Biochemist: The target comes from the Paracoccaceae bifunctional isochorismate lyase/aryl carrier protein/2,3-dihydroxybenzoate-AMP ligase: MSDALLTESATVLDPAQITRDWLEARVSKMIDDEEEIDPEENLLLYGLDSISVMQLISDLRGAGVGLSFAELGQQPTLNKWWNLIAAKLPR

The starting binder is a nanobody: QLQLVESGGGLVQAGGSLRLSCTASGSTFLMGWFRQGPGKEREFVAVINEDLGLTYYVDSVKGRFTISRDNAKNTLYLQMNSLKSEDTAVYYCAASTRPFRRFNYWGKGTRVTVSS

A model of the two together, with the target as the first chain:
């Protein structure tokens, strides 16, 4: 049995697992609002906290997608976050 | 109940500058500025998320407006430079007190009029 907390980062994703639906589900878990997320709405207006965003960034880095807080903050919609991720995913 | 009080609005000539202030009566997590021009819907202007170290602006004000916060005074600022007539609006301070919540506290607004 391998415990991710004992051996390495908590989550290491296969790049094939990173899909638009994966991202939407991840962001929906961050938001403590029962309404659906408008994919063109400014995500910074939801009051995201640093722990949750750091975990997203770390999971993406584990799959080979390097993004920073600044990159996400400059294009702060679900659609634009997906575009940033998709551009960096291996083919 | 959190209260937000804006100040600093007024009449200014195009190309001029103004600084808006918003004092909060208690702790906040997220703070931002919105505005409503005559006959228009309220629109987002700027937000500061100090937890992430991020600020964000609507495109029409980028490079001209600067949002900042003084935590010791519980005060949010909006420095507005190079003002244009389309910046004429009532400016509203907005806040949330918890992460992952949309803005749910609003000030009564301060009027900014930019004359040509």
């Amino acid at each position: 049995m391998s415990d991710a907390l004992l051996t390495e980062s908590a989550t290491v994703l296969d790049p094939a697992q990173i899909t638009r639906d994966w991202l939407e589900a991840r962001v929906s878990k961050m938001i403590d609002d029962e309404e659906e997320i408008d994919p063109e709405e400014n995500l910074l207006l939801y009051g995201l906290d640093s722990i949750s965003v750091m975990q997203l960034i770390s999971d993406l880095r584990g799959a080979g997608v390097g993004l920073s807080f600044a990159e996400l903050g400059q294009q702060p919609t679900l659609n634009k976050w997906w575009n940033l991720i998709a551009a960096k995913l291996p083919r | 109940q959190l209260q937000l009080v804006e100040s600093g609005g007024g009449l200014v000539q195009a190309g001029g500058s103004l600084r808006l202030s918003c004092t909060a009566s208690g702790s906040t997590f997220l703070m931002g500025w919105f505005r409503q021009g005559p006959g228009k819907e309220r629109e987002f202007v700027a937000v500061i998320n100090e937890d992430l170290g991020l600020t964000y602006y609507v495109d029409s004000v980028k490079g001209r407006f600067t949002i900042s916060r003084d935590n010791a005074k519980n005060t949010l600022y909006l420095q507005m430079n190079s003002l244009k007539s389309e910046d004429t609006a009532v400016y509203y301070c907005a806040a949330s007190t918890r992460p992952f919540r949309r803005f749910n506290y609003w000030g009564k607004g301060t009027r900014v009029t930019v004359s040509s």

Where do they meet?

Structural biologist: Around target residues L44 to S50, with acidic D32 to one side and F69 to the other. Numbering is sequential along each chain; mutated residues are always the binder's, and their contacts the target's. All structures and binding outcomes here are predictions, unsupported by measurements.

Biochemist: How does the first trial, F29Y with R102Y, affect binding?

Structural biologist: F29 rests on G47, L48 and D49; R102 contacts Y46 and salt-bridges D33, E35 and E41. The predicted impact is negligible, so the parent sequence stays. Y29 hydrogen-bonds to L48's backbone and Y102 lies against L45 and Y46, perhaps offsetting the lost salt bridges.

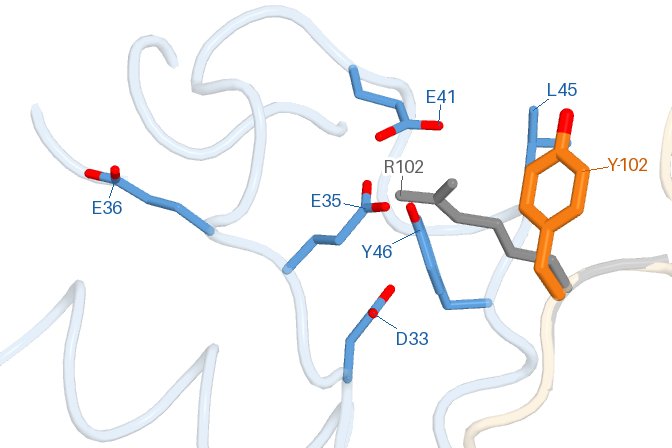
R102Y near target D33, E41 and Y46, with the old side chain gray, the new orange and the target blue. In every panel, a dashed line is a polar contact in that particular model; some don't hold up in repeat predictions, and the text doesn't count them.

Biochemist: Do we lose affinity with V47W and L54D?

Structural biologist: V47 touches L45, and L54 touches G73. Yes, predicted affinity falls. No reliable pose emerges; tryptophan may crowd L45, or aspartate may resist burial.

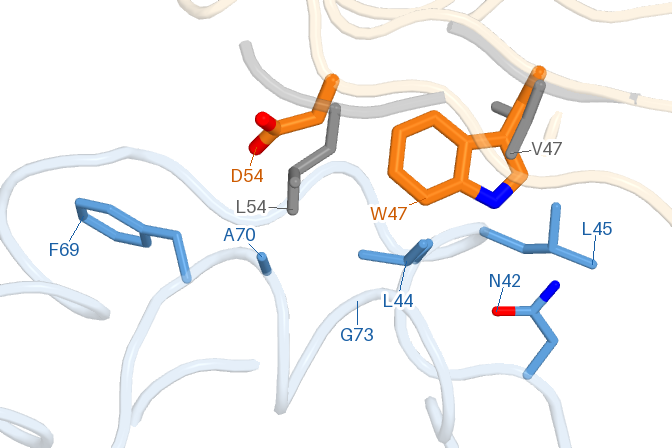
V47W and L54D overlaid on the parent pose, near target L45 and G73.

Biochemist: I only have budget for improvements. Do V47K, L52F and R101H qualify?

Structural biologist: V47 meets L45, L52 nestles among L48, S50, V53 and F69, and R101 salt-bridges D32. They don't; computed binding drops. The placement is uncertain, but lysine may suit nonpolar L45 poorly.

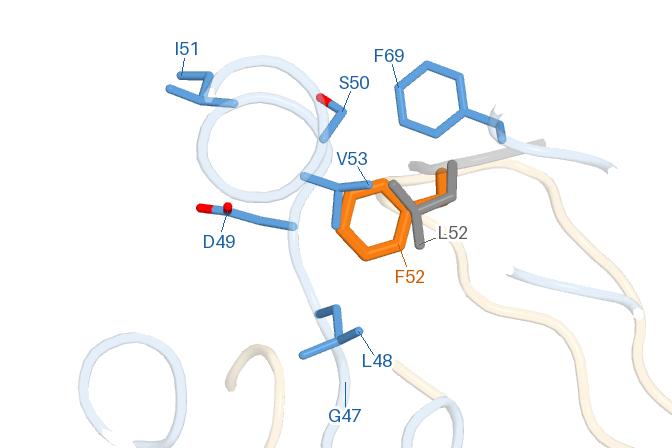
L52F overlaid on the parent pose, near target V53 and F69.

Biochemist: What impact do L30F, L54I and F103D have?

Structural biologist: L30 and F103 both cover L45, while L54 meets G73. Negative, most likely, with no dependable pose. Aspartate probably makes a poor cover for leucine.

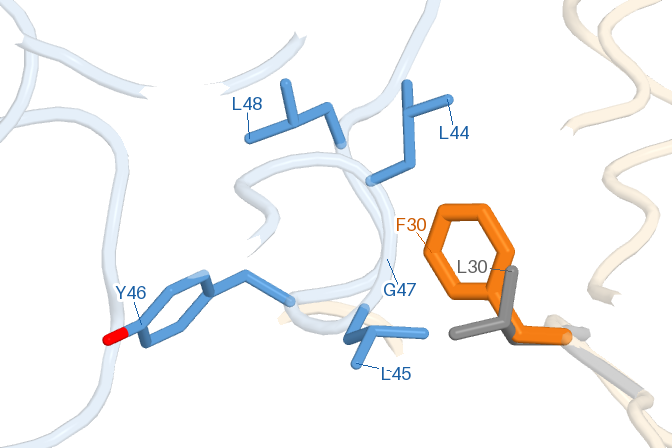
L30F overlaid on the parent pose, near target L45 and G47.

Biochemist: Do Y56R, R101K and R102K cost affinity?

Structural biologist: Y56 lies against N42, L44 and P76; the arginines pair with target acids. Yes, modelled affinity falls, and the pose is unresolved. Lysine preserves charge, so arginine's shape or Y56's ring may matter.

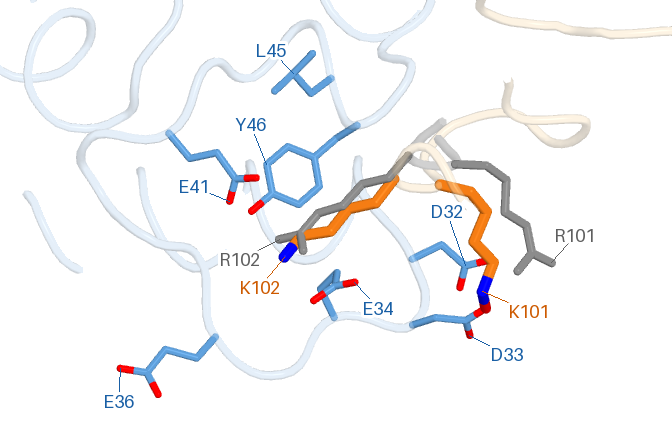
R101K and R102K near target D32, D33 and E41.

Biochemist: Are L30N, L52P and F100Y worth funding?

Structural biologist: L30 touches L45, L52 reaches V53 and F69, and F100 spreads across M30, I31, D32 and neighbors. No, expected binding declines. Contacts are unclear, though losing two leucines plausibly weakens hydrophobic packing.

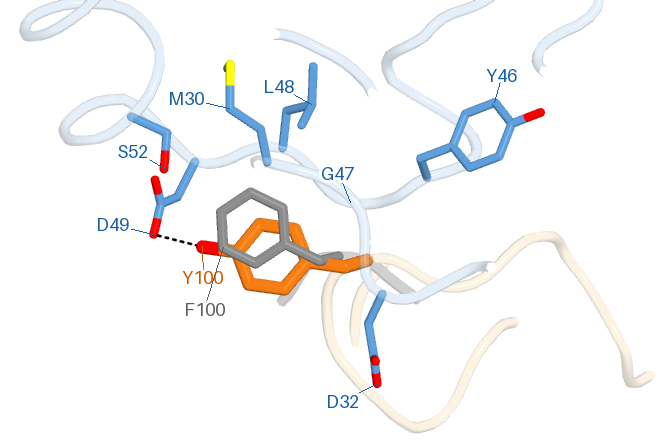
F100Y near target M30, D32 and D49.

Biochemist: How would you describe P99S, R101G and R102M?

Structural biologist: P99 grazes Y46, G47 and D49; both arginines engage Y46 and nearby acids. The prediction is negative, without a settled pose. Lost salt bridges or a looser loop could be responsible.

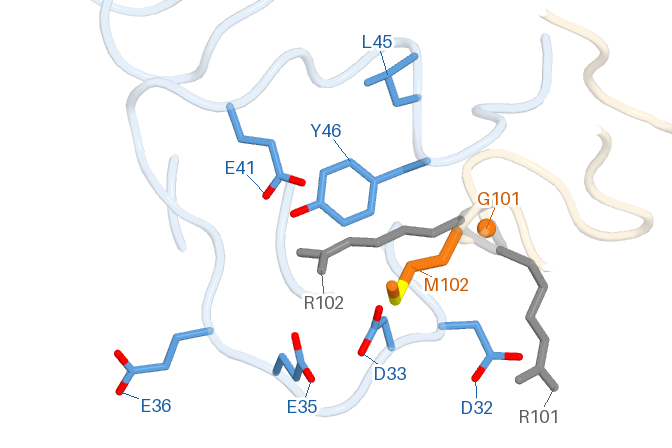
R101G and R102M overlaid on the parent pose, near target D32 and E41.

Biochemist: If we make L30F and Y56F, does affinity suffer?

Structural biologist: L30 contacts L45 and G47; Y56 contacts N42, L44 and P76. Yes, it's predicted to fall. No clear pose explains why, though both trials containing L30F fare worse, hinting at crowding.

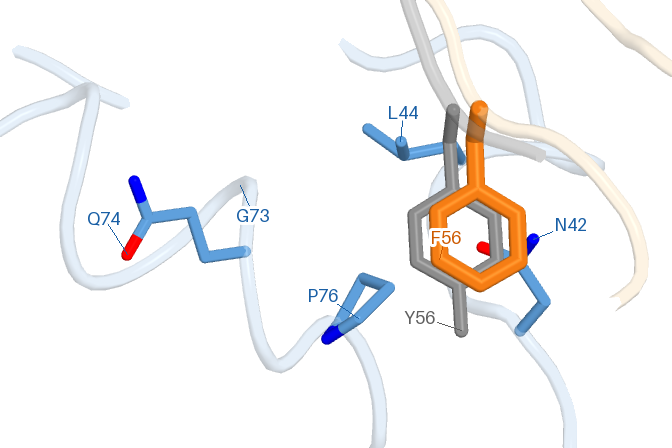
Y56F near target N42, L44 and P76.

Biochemist: Does D51S with L54W make my budget?

Structural biologist: D51 hydrogen-bonds to S50, and L54 touches only G73. It doesn't; computed binding is flat, so the parent sequence stays. Serine keeps the S50 bonds, and tryptophan adds L44, F69, L72 and W81. However, binder Y56 loses L44 and F100 loses its backbone bond to Y46, possibly cancelling any gain.

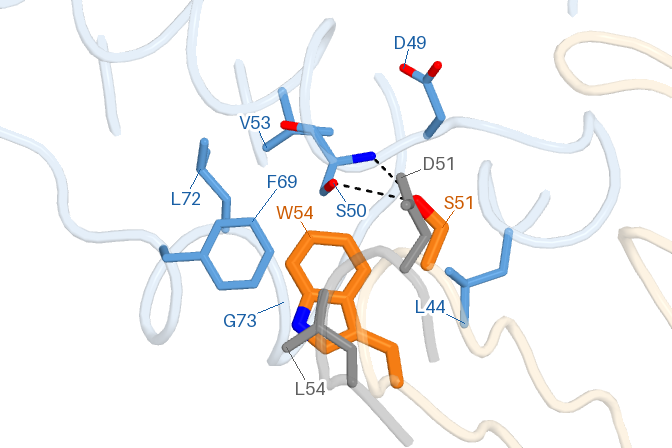
D51S and L54W near target S50, F69 and G73.

Biochemist: What is the effect of N49F, R101I and R102K?

Structural biologist: N49 hydrogen-bonds to L48's backbone; the arginines reach acids including D32 and E41. Probably negative. The geometry is uncertain, but phenylalanine cannot supply that hydrogen bond, nor isoleucine a salt bridge.

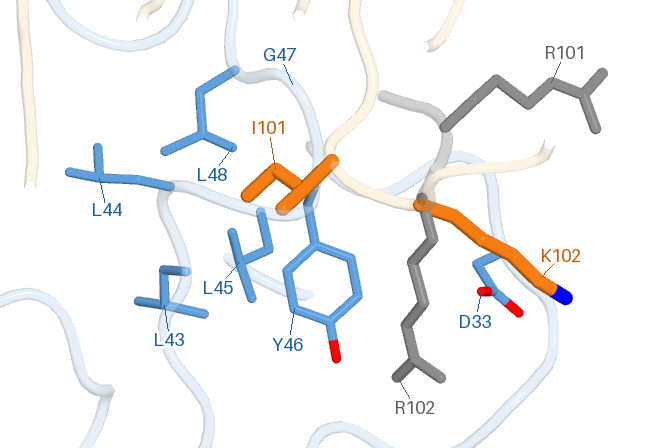
R101I and R102K overlaid on the parent pose, near target D33 and Y46.

Biochemist: Would V47L and N49R weaken binding?

Structural biologist: V47 sits against L45, and N49 bonds to L48. Yes, in the prediction, which finds no convincing arrangement. Both replacements are larger and may not fit.

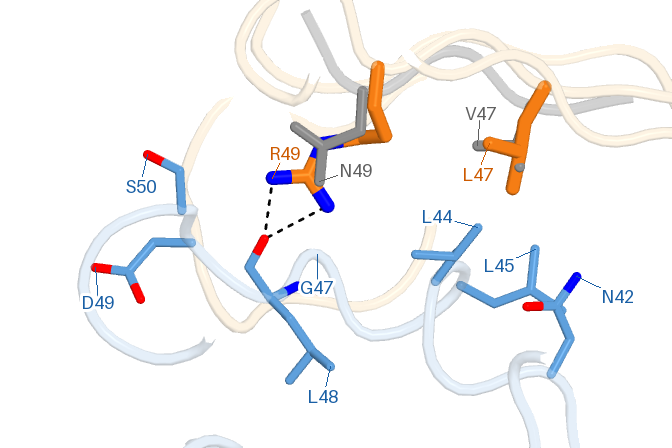
V47L and N49R near target L45 and L48.

Biochemist: Do L54I, F100M and R102Y qualify as an improvement?

Structural biologist: L54 meets G73, F100 spans M30 and D49, and R102 holds Y46 and nearby acids. They don't; modelled binding goes down, with placement unresolved. R102Y is tolerated alongside F29Y, so suspicion leans toward the other two.

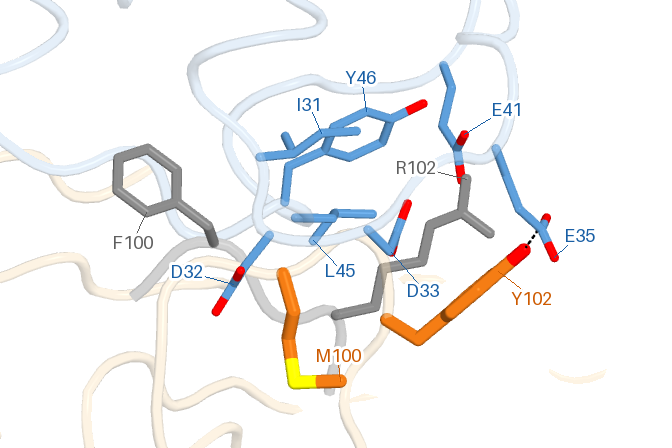
F100M and R102Y near target I31, D32 and Y46.

Biochemist: How do N49S and F103D affect things?

Structural biologist: N49 bonds to L48, and F103 covers L45. Negatively, most likely. There's no trustworthy pose, but serine may fall short of L48, and aspartate again brings charge toward a leucine.

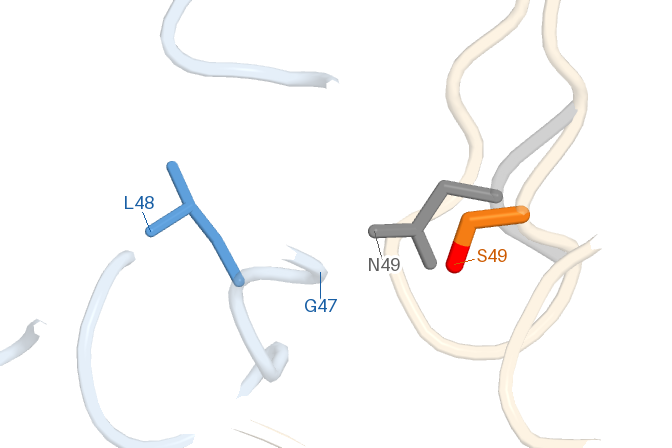
N49S overlaid on the parent pose, near target G47 and L48.

Biochemist: Do we lose affinity with F100N and F103L?

Structural biologist: F100 contacts M30, I31, D32, L48, D49 and S52, with backbone bonds to Y46 and G47; F103 rests on L45. No, predicted affinity rises greatly, and this becomes the parent sequence. N100 keeps those backbone bonds, adds one to D32 and hydrogen-bonds to D49. L103 pairs with L45's backbone, and binder F34 now touches L45, though R102 loses E35. Hydrogen bonding seems to suit these target loops better than aromatic bulk, but neither mutation is isolated.

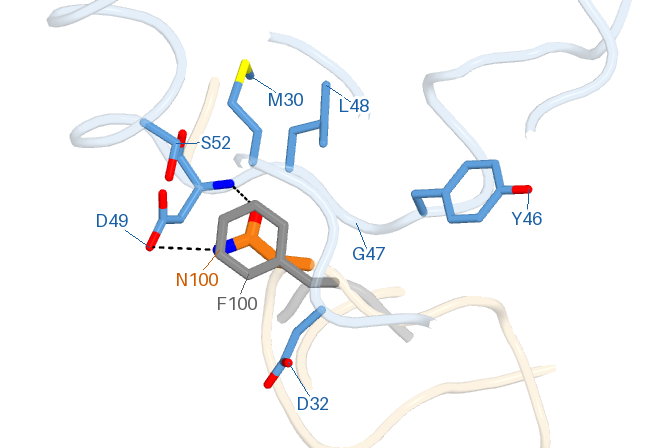
F100N near target D32, G47 and D49.

Biochemist: On that background, what do L30I, L52R and Y56G do?

Structural biologist: L30 touches L45 and G47, L52 sits among L48, V53 and F69, and Y56 meets L44 and P76. The expected impact is strongly negative. I30 retains only G47, R52 finds no stable partner, and G56 merely brushes the surface. Binder N49 and D51 also lose bonds to the target backbone, suggesting that the packing holds them in position.

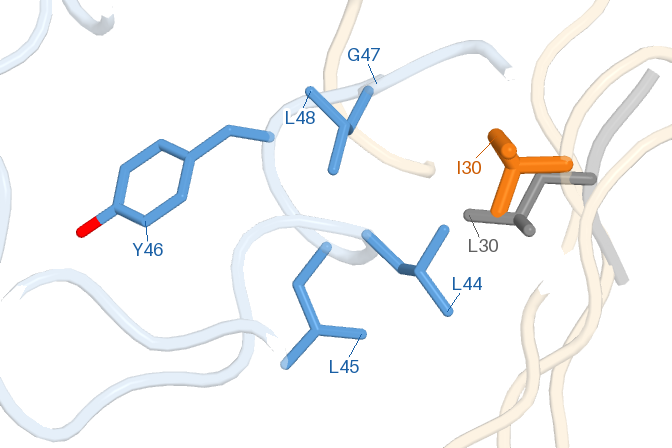
L30I near target L45 and G47.

Biochemist: Should I spend on P99V, N100G and R101S?

Structural biologist: P99 touches D49; N100 bonds to D32, Y46, G47 and D49; R101 salt-bridges D32 and bonds to Y46's backbone. Yes, computed binding rises sharply, making this the parent sequence. V99 still touches D49, G100 keeps backbone bonds to D32 and G47, and S101 pairs with G47's backbone. Binder L30 gains Y46, R102 gains L45, and V47 shifts from L45 to L44. Smaller residues at 100 and 101 may let the loop settle closer, although all three mutations share the credit.

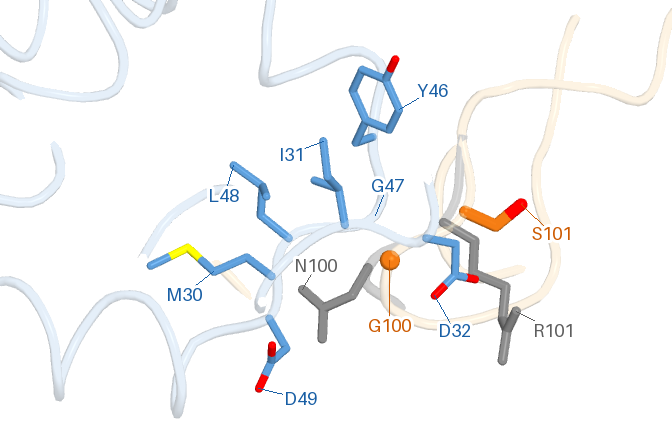
N100G and R101S near target D32, Y46 and G47.

Biochemist: Do G100L, R102N and L103V sacrifice affinity?

Structural biologist: G100 bonds to D32 and G47, R102 salt-bridges E41 while lying across L45 and Y46, and L103 grips L45. Yes, predicted affinity falls steeply. No credible pose remains; leucine may obstruct the backbone's approach, and asparagine cannot replace the salt bridge.

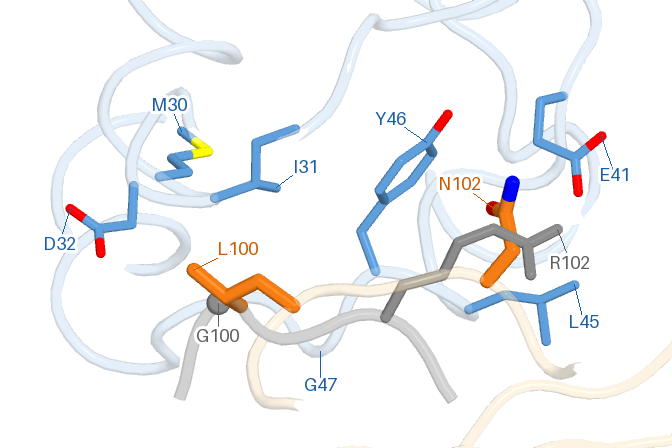
G100L and R102N near target D32, E41 and Y46.

Biochemist: Would D51I, L52R and R98Y earn a place in the budget?

Structural biologist: D51 hydrogen-bonds to S50, L52 occupies the patch around V53 and F69, and R98 salt-bridges D32. No, modelled binding is far weaker. The new contacts are undetermined, but each mutation removes chemistry that appears matched to its partner.

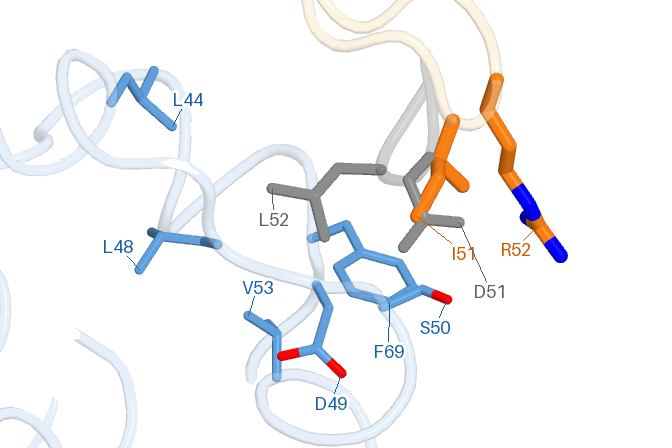
D51I and L52R overlaid on the parent pose, near target S50, V53 and F69.

Biochemist: Which design ranks best overall?

Structural biologist: The one carrying P99V, F100G, R101S and F103L, which has a confidently modelled interface and is predicted to bind far better than the start: QLQLVESGGGLVQAGGSLRLSCTASGSTFLMGWFRQGPGKEREFVAVINEDLGLTYYVDSVKGRFTISRDNAKNTLYLQMNSLKSEDTAVYYCAASTRVGSRLNYWGKGTRVTVSS

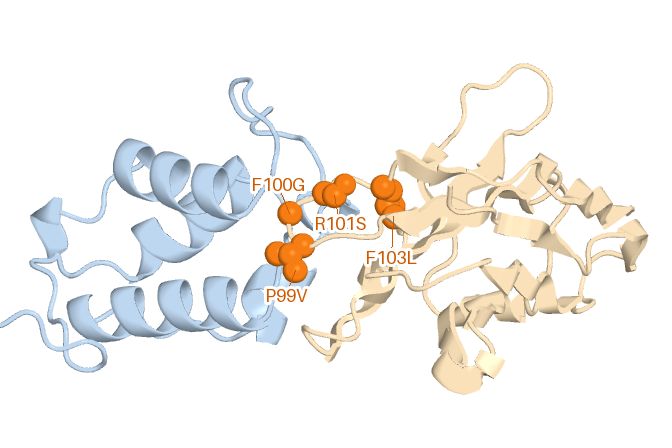
The final complex, target pale blue and binder pale orange, with side chains that differ from the start as orange spheres.

Biochemist: So what does this target want?

Structural biologist: The predictions favor a binder loop whose backbone pairs with target D32, G47 and L45, with small residues at 100 and 101 and leucine at 103. Flanking arginines at binder 98 and 102 meet target D32 and E41.

They also favor hydrophobic cover: binder L30, F34 and F44 on target L45, V47 and Y56 on L44, and L52 against V53 and F69. Short polar side chains at binder 49 and 51 supply hydrogen bonds to target L48 and S50.

They argue against bulk at binder 47, 49 or 100, and charge at 52 or 103. Every trial combines mutations, so these single-position preferences remain inferences.